Engineer: What is the target, and where does the binder sit on it?

Analyst: It is a thioesterase domain-containing protein from Halomonas, possibly just one domain of it. The site is a face of beta strands with an adjoining loop.

Engineer: Here are the sequences.

Target: MSNPFIELVGAELVEQLPGQCLWRLDRRECHGNPHGSLHGGVISTLLDVACAYSGAIPLVPLKAVEANQRPATLSLTLQFLAKAKGNSFVAKGRRTGGGKRIFFAEAQLFSDDGTLVAMAMGSFCMQQADGLHATGEPANFDSI

Starting minibinder, 63 residues: PNYLFEFARARTSEERAGTARRLIARIEAEEAEGVSPRDQRELAFLRSFLQAVLDNIERQANQ

Computed backbone of the complex, before any changes:
């Protein structure tokens, strides 16, 4: 699954399991200010993908080729808890509820100095690769 | 969080499994020494995540 913006930011998916995922970011100069803190948009991107990819593995098997589309974000609420200093960051996502079409997830972002930098909660809509909903029903929204 | 960063360095399934086993053993040792209730919950979550990684690798190997 490719996403040009995620590739531009430089975030890497480390592990994706049913209901969980882990992302990593190695800091680049473009990510932050001179004081070593990440831009809020970079933080938001990491938390968004950590939430979305924590629920992206379907409960029902899909065709092997089409199972990997990113869910559409319906809502995302963030708490910026501390300055994001450090050279590397991980975002851990966890599905917290929902069903086959809509799921809820949360994520935490950690700096390599051990700091919990931020956390998020959100809601997401499953999408299908061939114009059908993940449950086999026709899609009701445009893809983001 | 140091455990998540150490796990994140592994690239192959074999490296992931080896790292996960090592980290679970360290977490179990920390739990046995006694930790605060909050730290216990965080370590338990991390241990569960790492165990799920091992289970998934084993499941794929048995297919």
């Amino acid at each position: 699954m490719s996403n040009p913006f995620i590739e531009l930011v430089g975030a890497e998916l480390v592990e994706q399991l049913p209901g969980q995922c882990l992302w990593r970011l190695d800091r680049r100069e473009c990510h932050g200010n001179p004081h070593g803190s990440l831009h809020g948009g970079v933080i938001s991107t990491l938390l968004d993908v950590a939430c979305a990819y924590s629920g992206a593995i379907p409960l029902v098997p899909l065709k092997a080729v089409e199972a990997n589309q990113r869910p559409a974000t319906l809502s995302l609420t963030l708490q910026f808890l501390a300055k994001a200093k450090g050279n590397s960051f991980v975002a851990k996502g966890r599905r917290t509820g929902g069903g086959k079409r809509i799921f809820f997830a949360e994520a935490q972002l950690f700096s390599d100095d051990g700091t919990l930098v931020a956390m998020a909660m959100g809601s997401f809509c499953m999408q299908q690769a061939d114009g059908l909903h993940a449950t086999g029903e026709p899609a009701n929204f445009d893809s983001i | 969080p140091n455990y998540l960063f150490e796990f994140a360095r592994a690239r192959t399934s074999e490296e992931r499994a080896g790292t996960a086993r090592r980290l679970i053993a360290r977490i179990e040792a920390e739990e046995a020494e006694g930790v605060s209730p909050r730290d216990q919950r965080e370590l338990a979550f991390l241990r569960s995540f790492l165990q799920a990684v091992l289970d998934n690798i084993e499941r794929q190997a048995n297919q």

How is each mutation judged?

Analyst: Each design is compared with the parent, the best design so far. All structures and effects come from computer predictions, with no laboratory measurement behind them.

Engineer: What does F5L/R16Q do to the starting binder?

Analyst: Predicted affinity falls. In the parent, F5 in helix 1 lies across target S88, F89, V90 and F110 through D112. R16 in helix 2 forms a salt bridge with target E15 and a hydrogen bond to the target's V14 backbone. Glutamine cannot keep that charge pairing, but the design has no reliable pose, and neither mutation can be blamed alone.

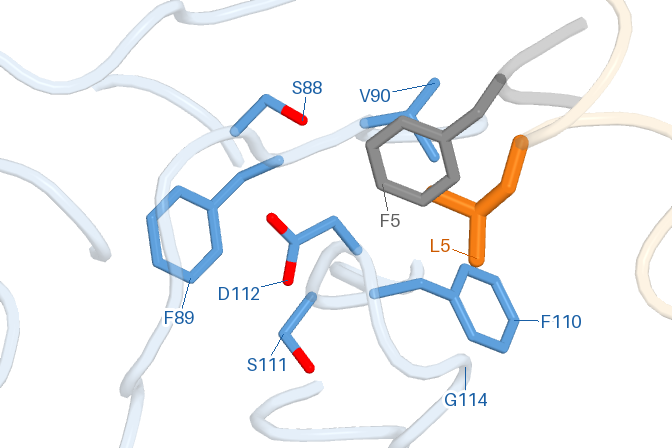
F5L near target V90, F110 and D112, with the old side chain gray, the new one orange and target residues blue. These views use one predicted model apiece and draw its polar contacts as dashes; the description keeps to bonds found in a majority of the models.

Engineer: And F45W, in helix 3?

Analyst: Predicted affinity is essentially unchanged, so the parent stays. Phenylalanine rests against target R94, while tryptophan rests against target K92. Trading one long, basic neighbor for another seems to bring no advantage.

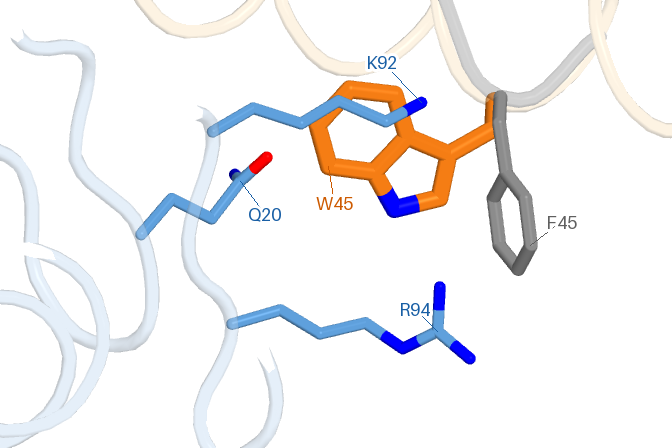
F45W with target Q20, K92 and R94.

Engineer: What about L4I?

Analyst: The predicted effect is negative. L4 in helix 1 nestles among target L22, F110 and K92, whose long side chain offers a greasy stem. The isoleucine design cannot be placed with confidence. It is just as hydrophobic but branches closer to the backbone, so shape probably matters here.

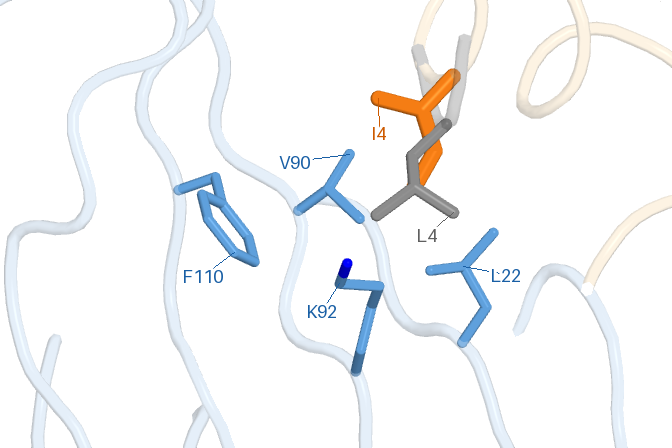
L4I with target L22, V90, K92 and F110.

Engineer: How does F5V fare?

Analyst: Predicted affinity rises, and this design becomes the parent. Of the broad patch that phenylalanine covers, valine touches only target D112. A smaller side chain may let helix 1 settle better, although the contacts alone don't explain the gain.

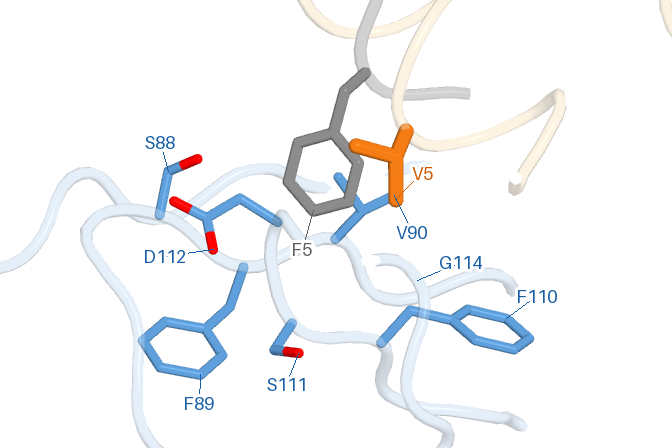
F5V with target V90, F110, S111 and D112.

Engineer: With V5 in place, what does N2M/N56F do?

Analyst: It lowers predicted affinity. In the parent, N2 in helix 1 only grazes target F110 and G114, and N56 in helix 3 leans on target L17. Both replacements are more hydrophobic, yet no dependable pose emerges, and their effects cannot be separated.

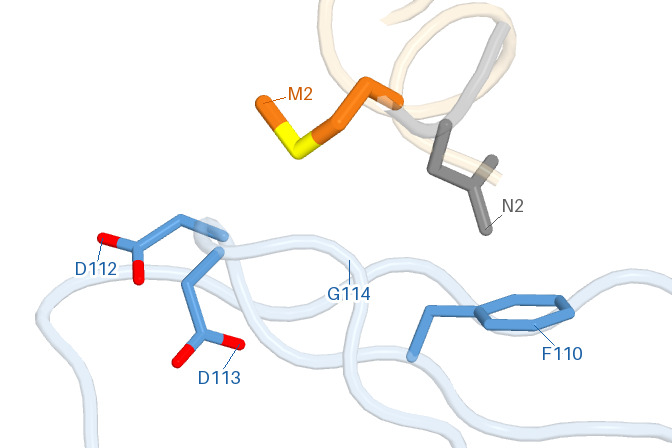
N2M with target F110, D112, D113 and G114.

Engineer: And N2Y by itself?

Analyst: Here the predicted effect is negative. A tyrosine could in principle stack against target F110, which asparagine merely brushes, but the binder's placement becomes uncertain and gives no evidence of that.

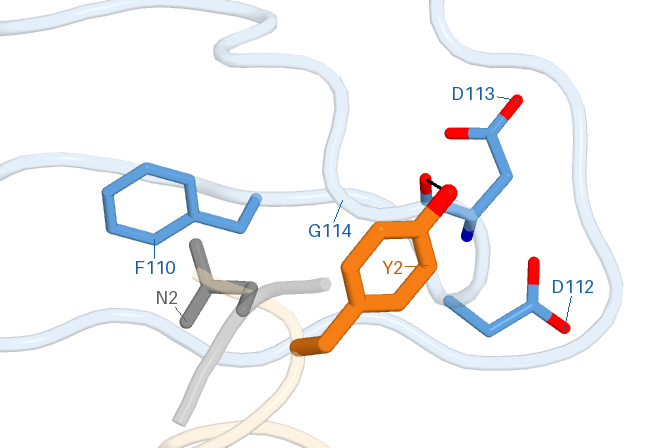
N2Y beside target F110 and the D112 to G114 loop.

Engineer: What happens with F49M?

Analyst: Predicted affinity drops. The parent's F49 anchors helix 3 against target L17, Q20, L22 and K92. With methionine there is no trustworthy pose, perhaps because a flexible chain fills that space less well than a flat, rigid ring.

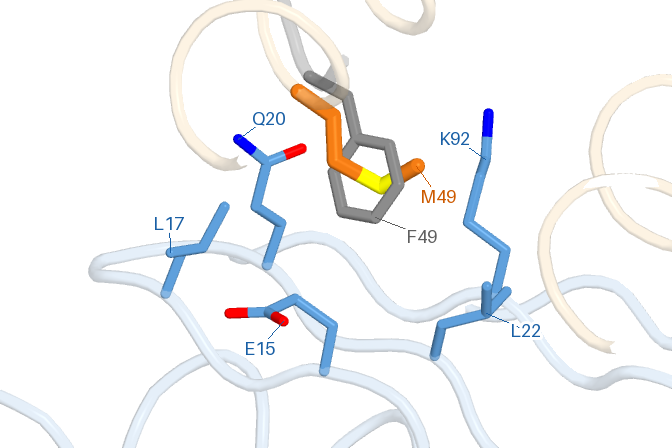
F49M with target L17, Q20, L22 and K92.

Engineer: And F49L?

Analyst: Its predicted effect is also negative, again without a settled pose. Leucine keeps the greasy character that suits target L17 and L22, so hydrophobicity alone appears insufficient.

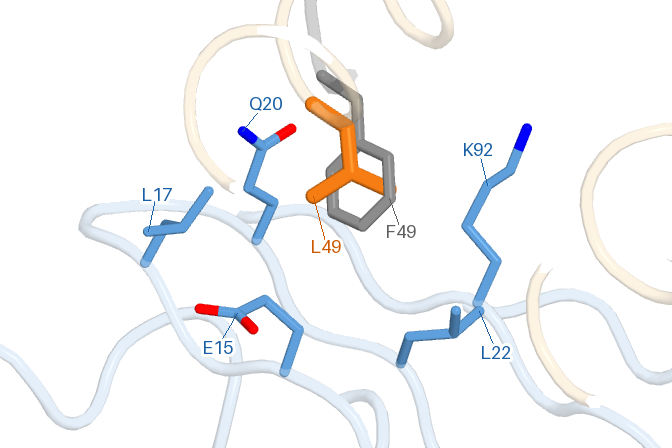
F49L with target L17, Q20, L22 and K92.

Engineer: What does N2Q give?

Analyst: A fall in predicted affinity. Glutamine keeps the amide and adds one carbon, but asparagine's light touch on target F110 and G114 disappears, with no lasting contact in its place. So little is lost that the contacts hardly explain the result.

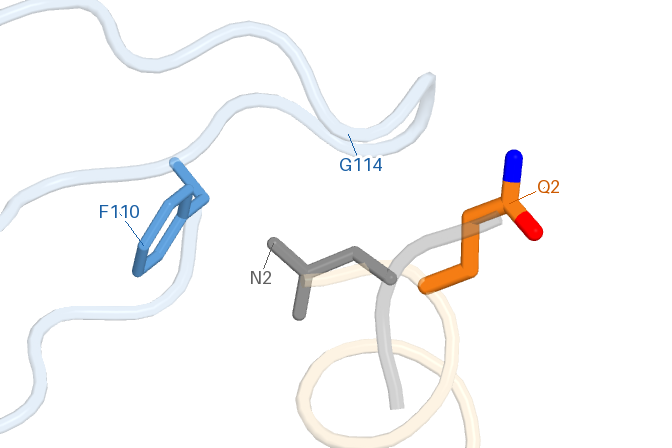
N2Q with target F110 and G114.

Engineer: How about N2R/F7E?

Analyst: Predicted affinity falls sharply, and the pose is unresolved. Arginine replaces the asparagine near target F110 and G114, while glutamate replaces a helix 1 ring that lies against target L22. A charge beside that leucine is plausibly costly, but this pair cannot show each mutation's share.

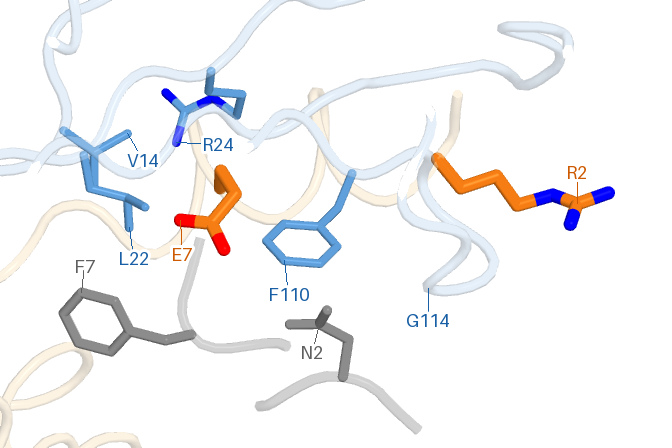
N2R/F7E laid onto the parent's pose, with target V14, L22, R24, F110 and G114.

Engineer: What about R11D, in the loop after helix 1?

Analyst: The predicted effect is strongly negative. The parent's R11 forms salt bridges with target E12 and D26 and lies against target R24 despite their like charges. Aspartate might suit R24, but it would face those acidic residues with a negative charge of its own. No credible pose remains.

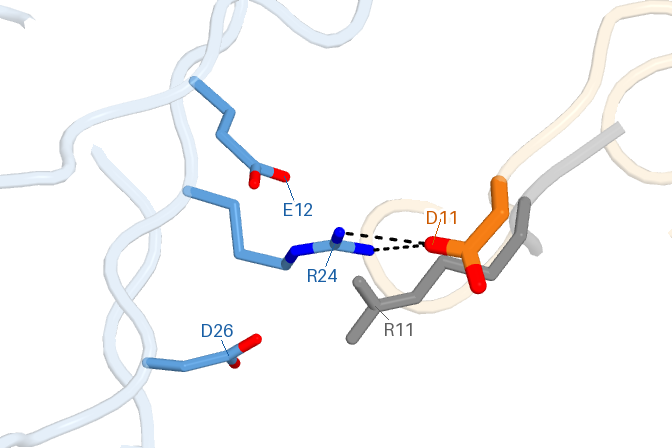
R11D with target E12, R24 and D26.

Engineer: How does F49W compare with the parent?

Analyst: Predicted affinity is lower. Tryptophan keeps the contacts with target L17, Q20 and L22 and adds a hydrogen bond to Q20, but loses target K92. Elsewhere, binder R9 gains a hydrogen bond to the target's D112 backbone and binder V53 meets target L17, while binder R11 loses its salt bridge to target E12. The larger ring may shift the whole binder, at a cost the new contacts don't repay.

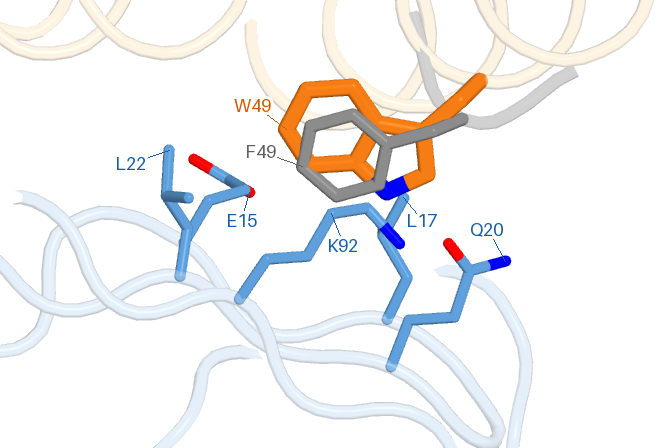
F49W with target L17, Q20, L22 and K92.

Engineer: And R11F?

Analyst: Predicted affinity drops steeply, leaving no reliable pose. A ring could conceivably lie against target R24 as arginine does, but it cannot form salt bridges with target E12 and D26. That suggests packing alone is not enough here.

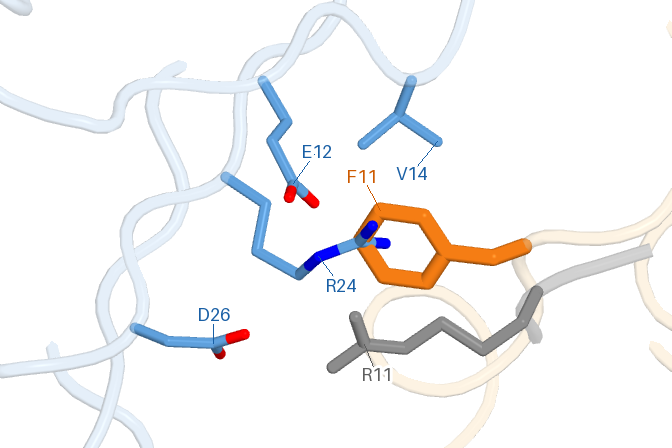
R11F laid onto the parent's pose, with target E12, V14, R24 and D26.

Engineer: What is the effect of N2K?

Analyst: The predicted effect is negative. Lysine puts a long, charged chain where asparagine skims target F110 and G114. The target's D112 and D113 are in the same loop, but the pose is too uncertain to show any pairing with them.

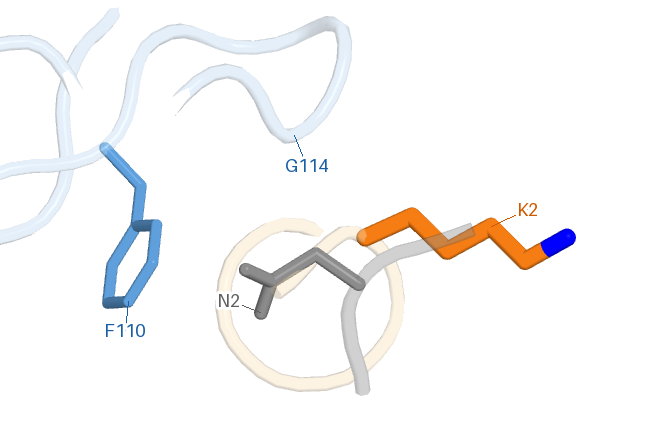
N2K with target F110 and G114.

Engineer: And N2A?

Analyst: Predicted affinity falls here too, with no clear placement against target F110 and G114. Since a smaller residue also loses, crowding cannot be the whole explanation. Asparagine often caps the start of a helix, so it may be shaping the binder itself, though that is only an inference.

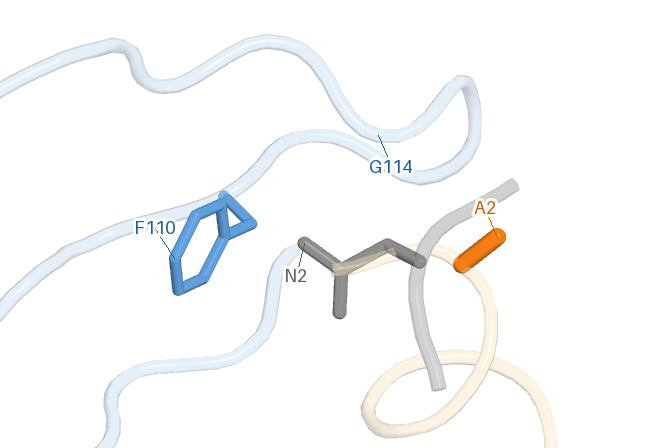
N2A with target F110 and G114.

Engineer: What does R11H do?

Analyst: It reduces predicted affinity, though less severely than aspartate or phenylalanine, and the pose is again doubtful. Histidine is polar but shorter than arginine and mostly uncharged. All these substitutions fit a need for a long, positive side chain that reaches target E12 and D26.

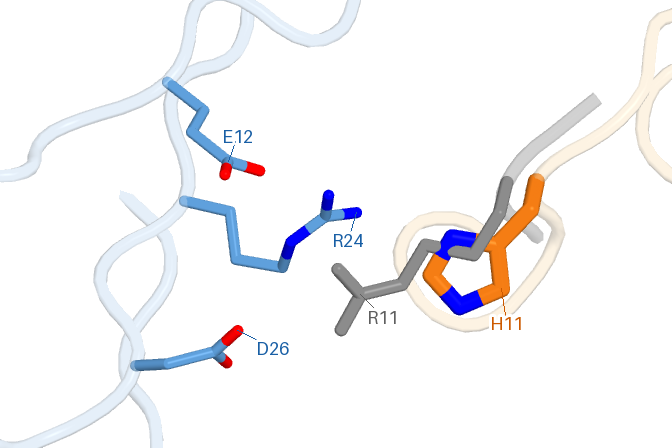
R11H with target E12, R24 and D26.

Engineer: What about P1S/F45S?

Analyst: The predicted effect is strongly positive, making this the new parent. In the previous parent, P1 has no persistent contact with the target. S1 sits against target F110 and makes a backbone-to-backbone hydrogen bond with target G114, perhaps because the terminus is freed from proline's ring. F45 only brushes target R94 by this stage, and S45 has no stable contact. The visible gain is at position 1, but neither mutation is tested alone, so the credit belongs to the pair.

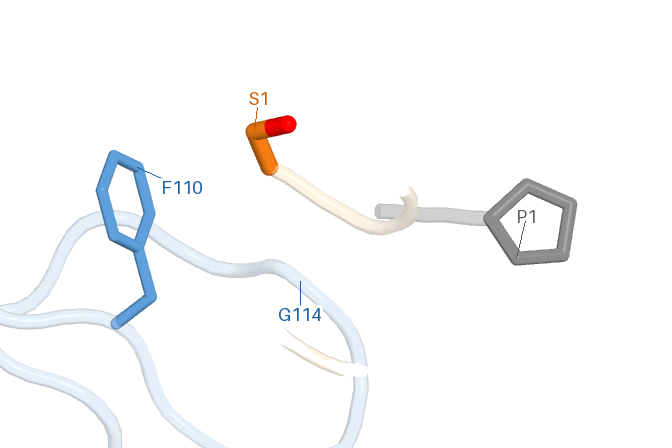
P1S with target F110 and G114, the old binder laid onto the new pose.

Engineer: From that parent, what does V5A/Q51E do?

Analyst: Predicted affinity goes down. Valine packs against target D112, whereas alanine only skims it and target V90. Position 51 in helix 3 stays clear of the target with either residue. Packing is also lost between binder S1 and target F110, binder A8 and target V90, and binder R11 and target R24. Alanine may be too small to seat helix 1, although the added charge at 51 could contribute.

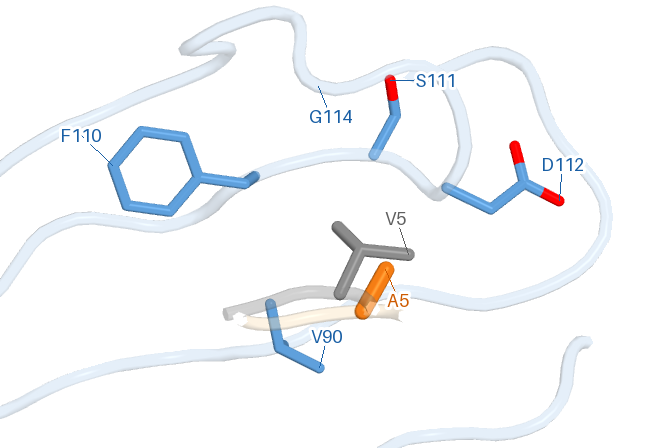
V5A with target V90, F110 and D112.

Engineer: And F7L?

Analyst: Predicted affinity rises, and the mutation is kept. Leucine packs against target L22 just as phenylalanine does. The gains are in helix 2, where binder R16 now packs against target V14 and E15 and hydrogen bonds to the V14 backbone, a bond also seen in the starting design. The smaller hydrophobic side chain may give that arginine room to approach.

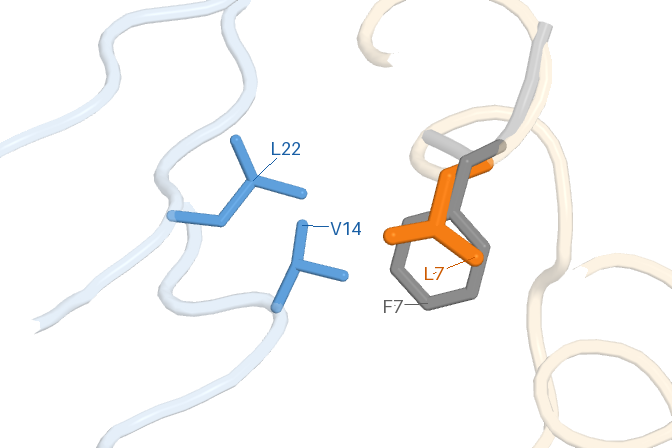
F7L with target V14 and L22.

Engineer: Which design is best overall?

Analyst: The one carrying P1S/F5V/F7L/F45S. Its predicted affinity is far above that of the starting binder, and its interface is modelled with confidence.

Final sequence: SNYLVELARARTSEERAGTARRLIARIEAEEAEGVSPRDQRELASLRSFLQAVLDNIERQANQ

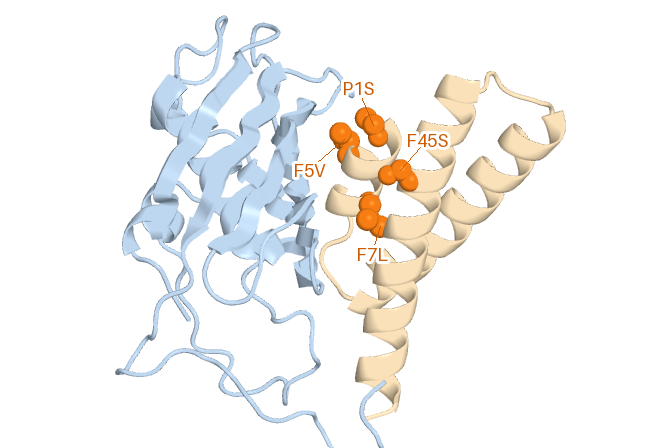
The final complex, with the target pale blue, the binder pale orange and the side chains that differ from the start as orange spheres.

Engineer: So what does this target want from a binder?

Analyst: The predictions favor closely fitted hydrophobic side chains on the strands. In helix 1, that means leucine at 4 against target L22, K92 and F110, valine at 5 against target D112, and leucine at 7 against target L22. Binder A8 adds packing on target V90 and a backbone hydrogen bond to target R24. In helix 3, phenylalanine is preferred at 49, against target L17, Q20 and K92, flanked by binder V53 on target E15 and binder N56 on target L17.

Around that core, they favor arginine at 11 for target E12 and D26, and the best design keeps arginine at 16 for target E15 and the V14 backbone. Serine at 1, which meets target F110 and G114, is favored together with serine at 45, where no ring seems needed. Asparagine at 2 beats every replacement tried, despite its slight contact.

The changes to avoid, on these predictions, are removing the positive charge at 11, replacing N2, putting isoleucine at 4, and swapping F49 for a nonaromatic chain or a larger ring. Extra bulk at 5 and 7 is also disfavored, as mid-sized aliphatic residues do better there than phenylalanine.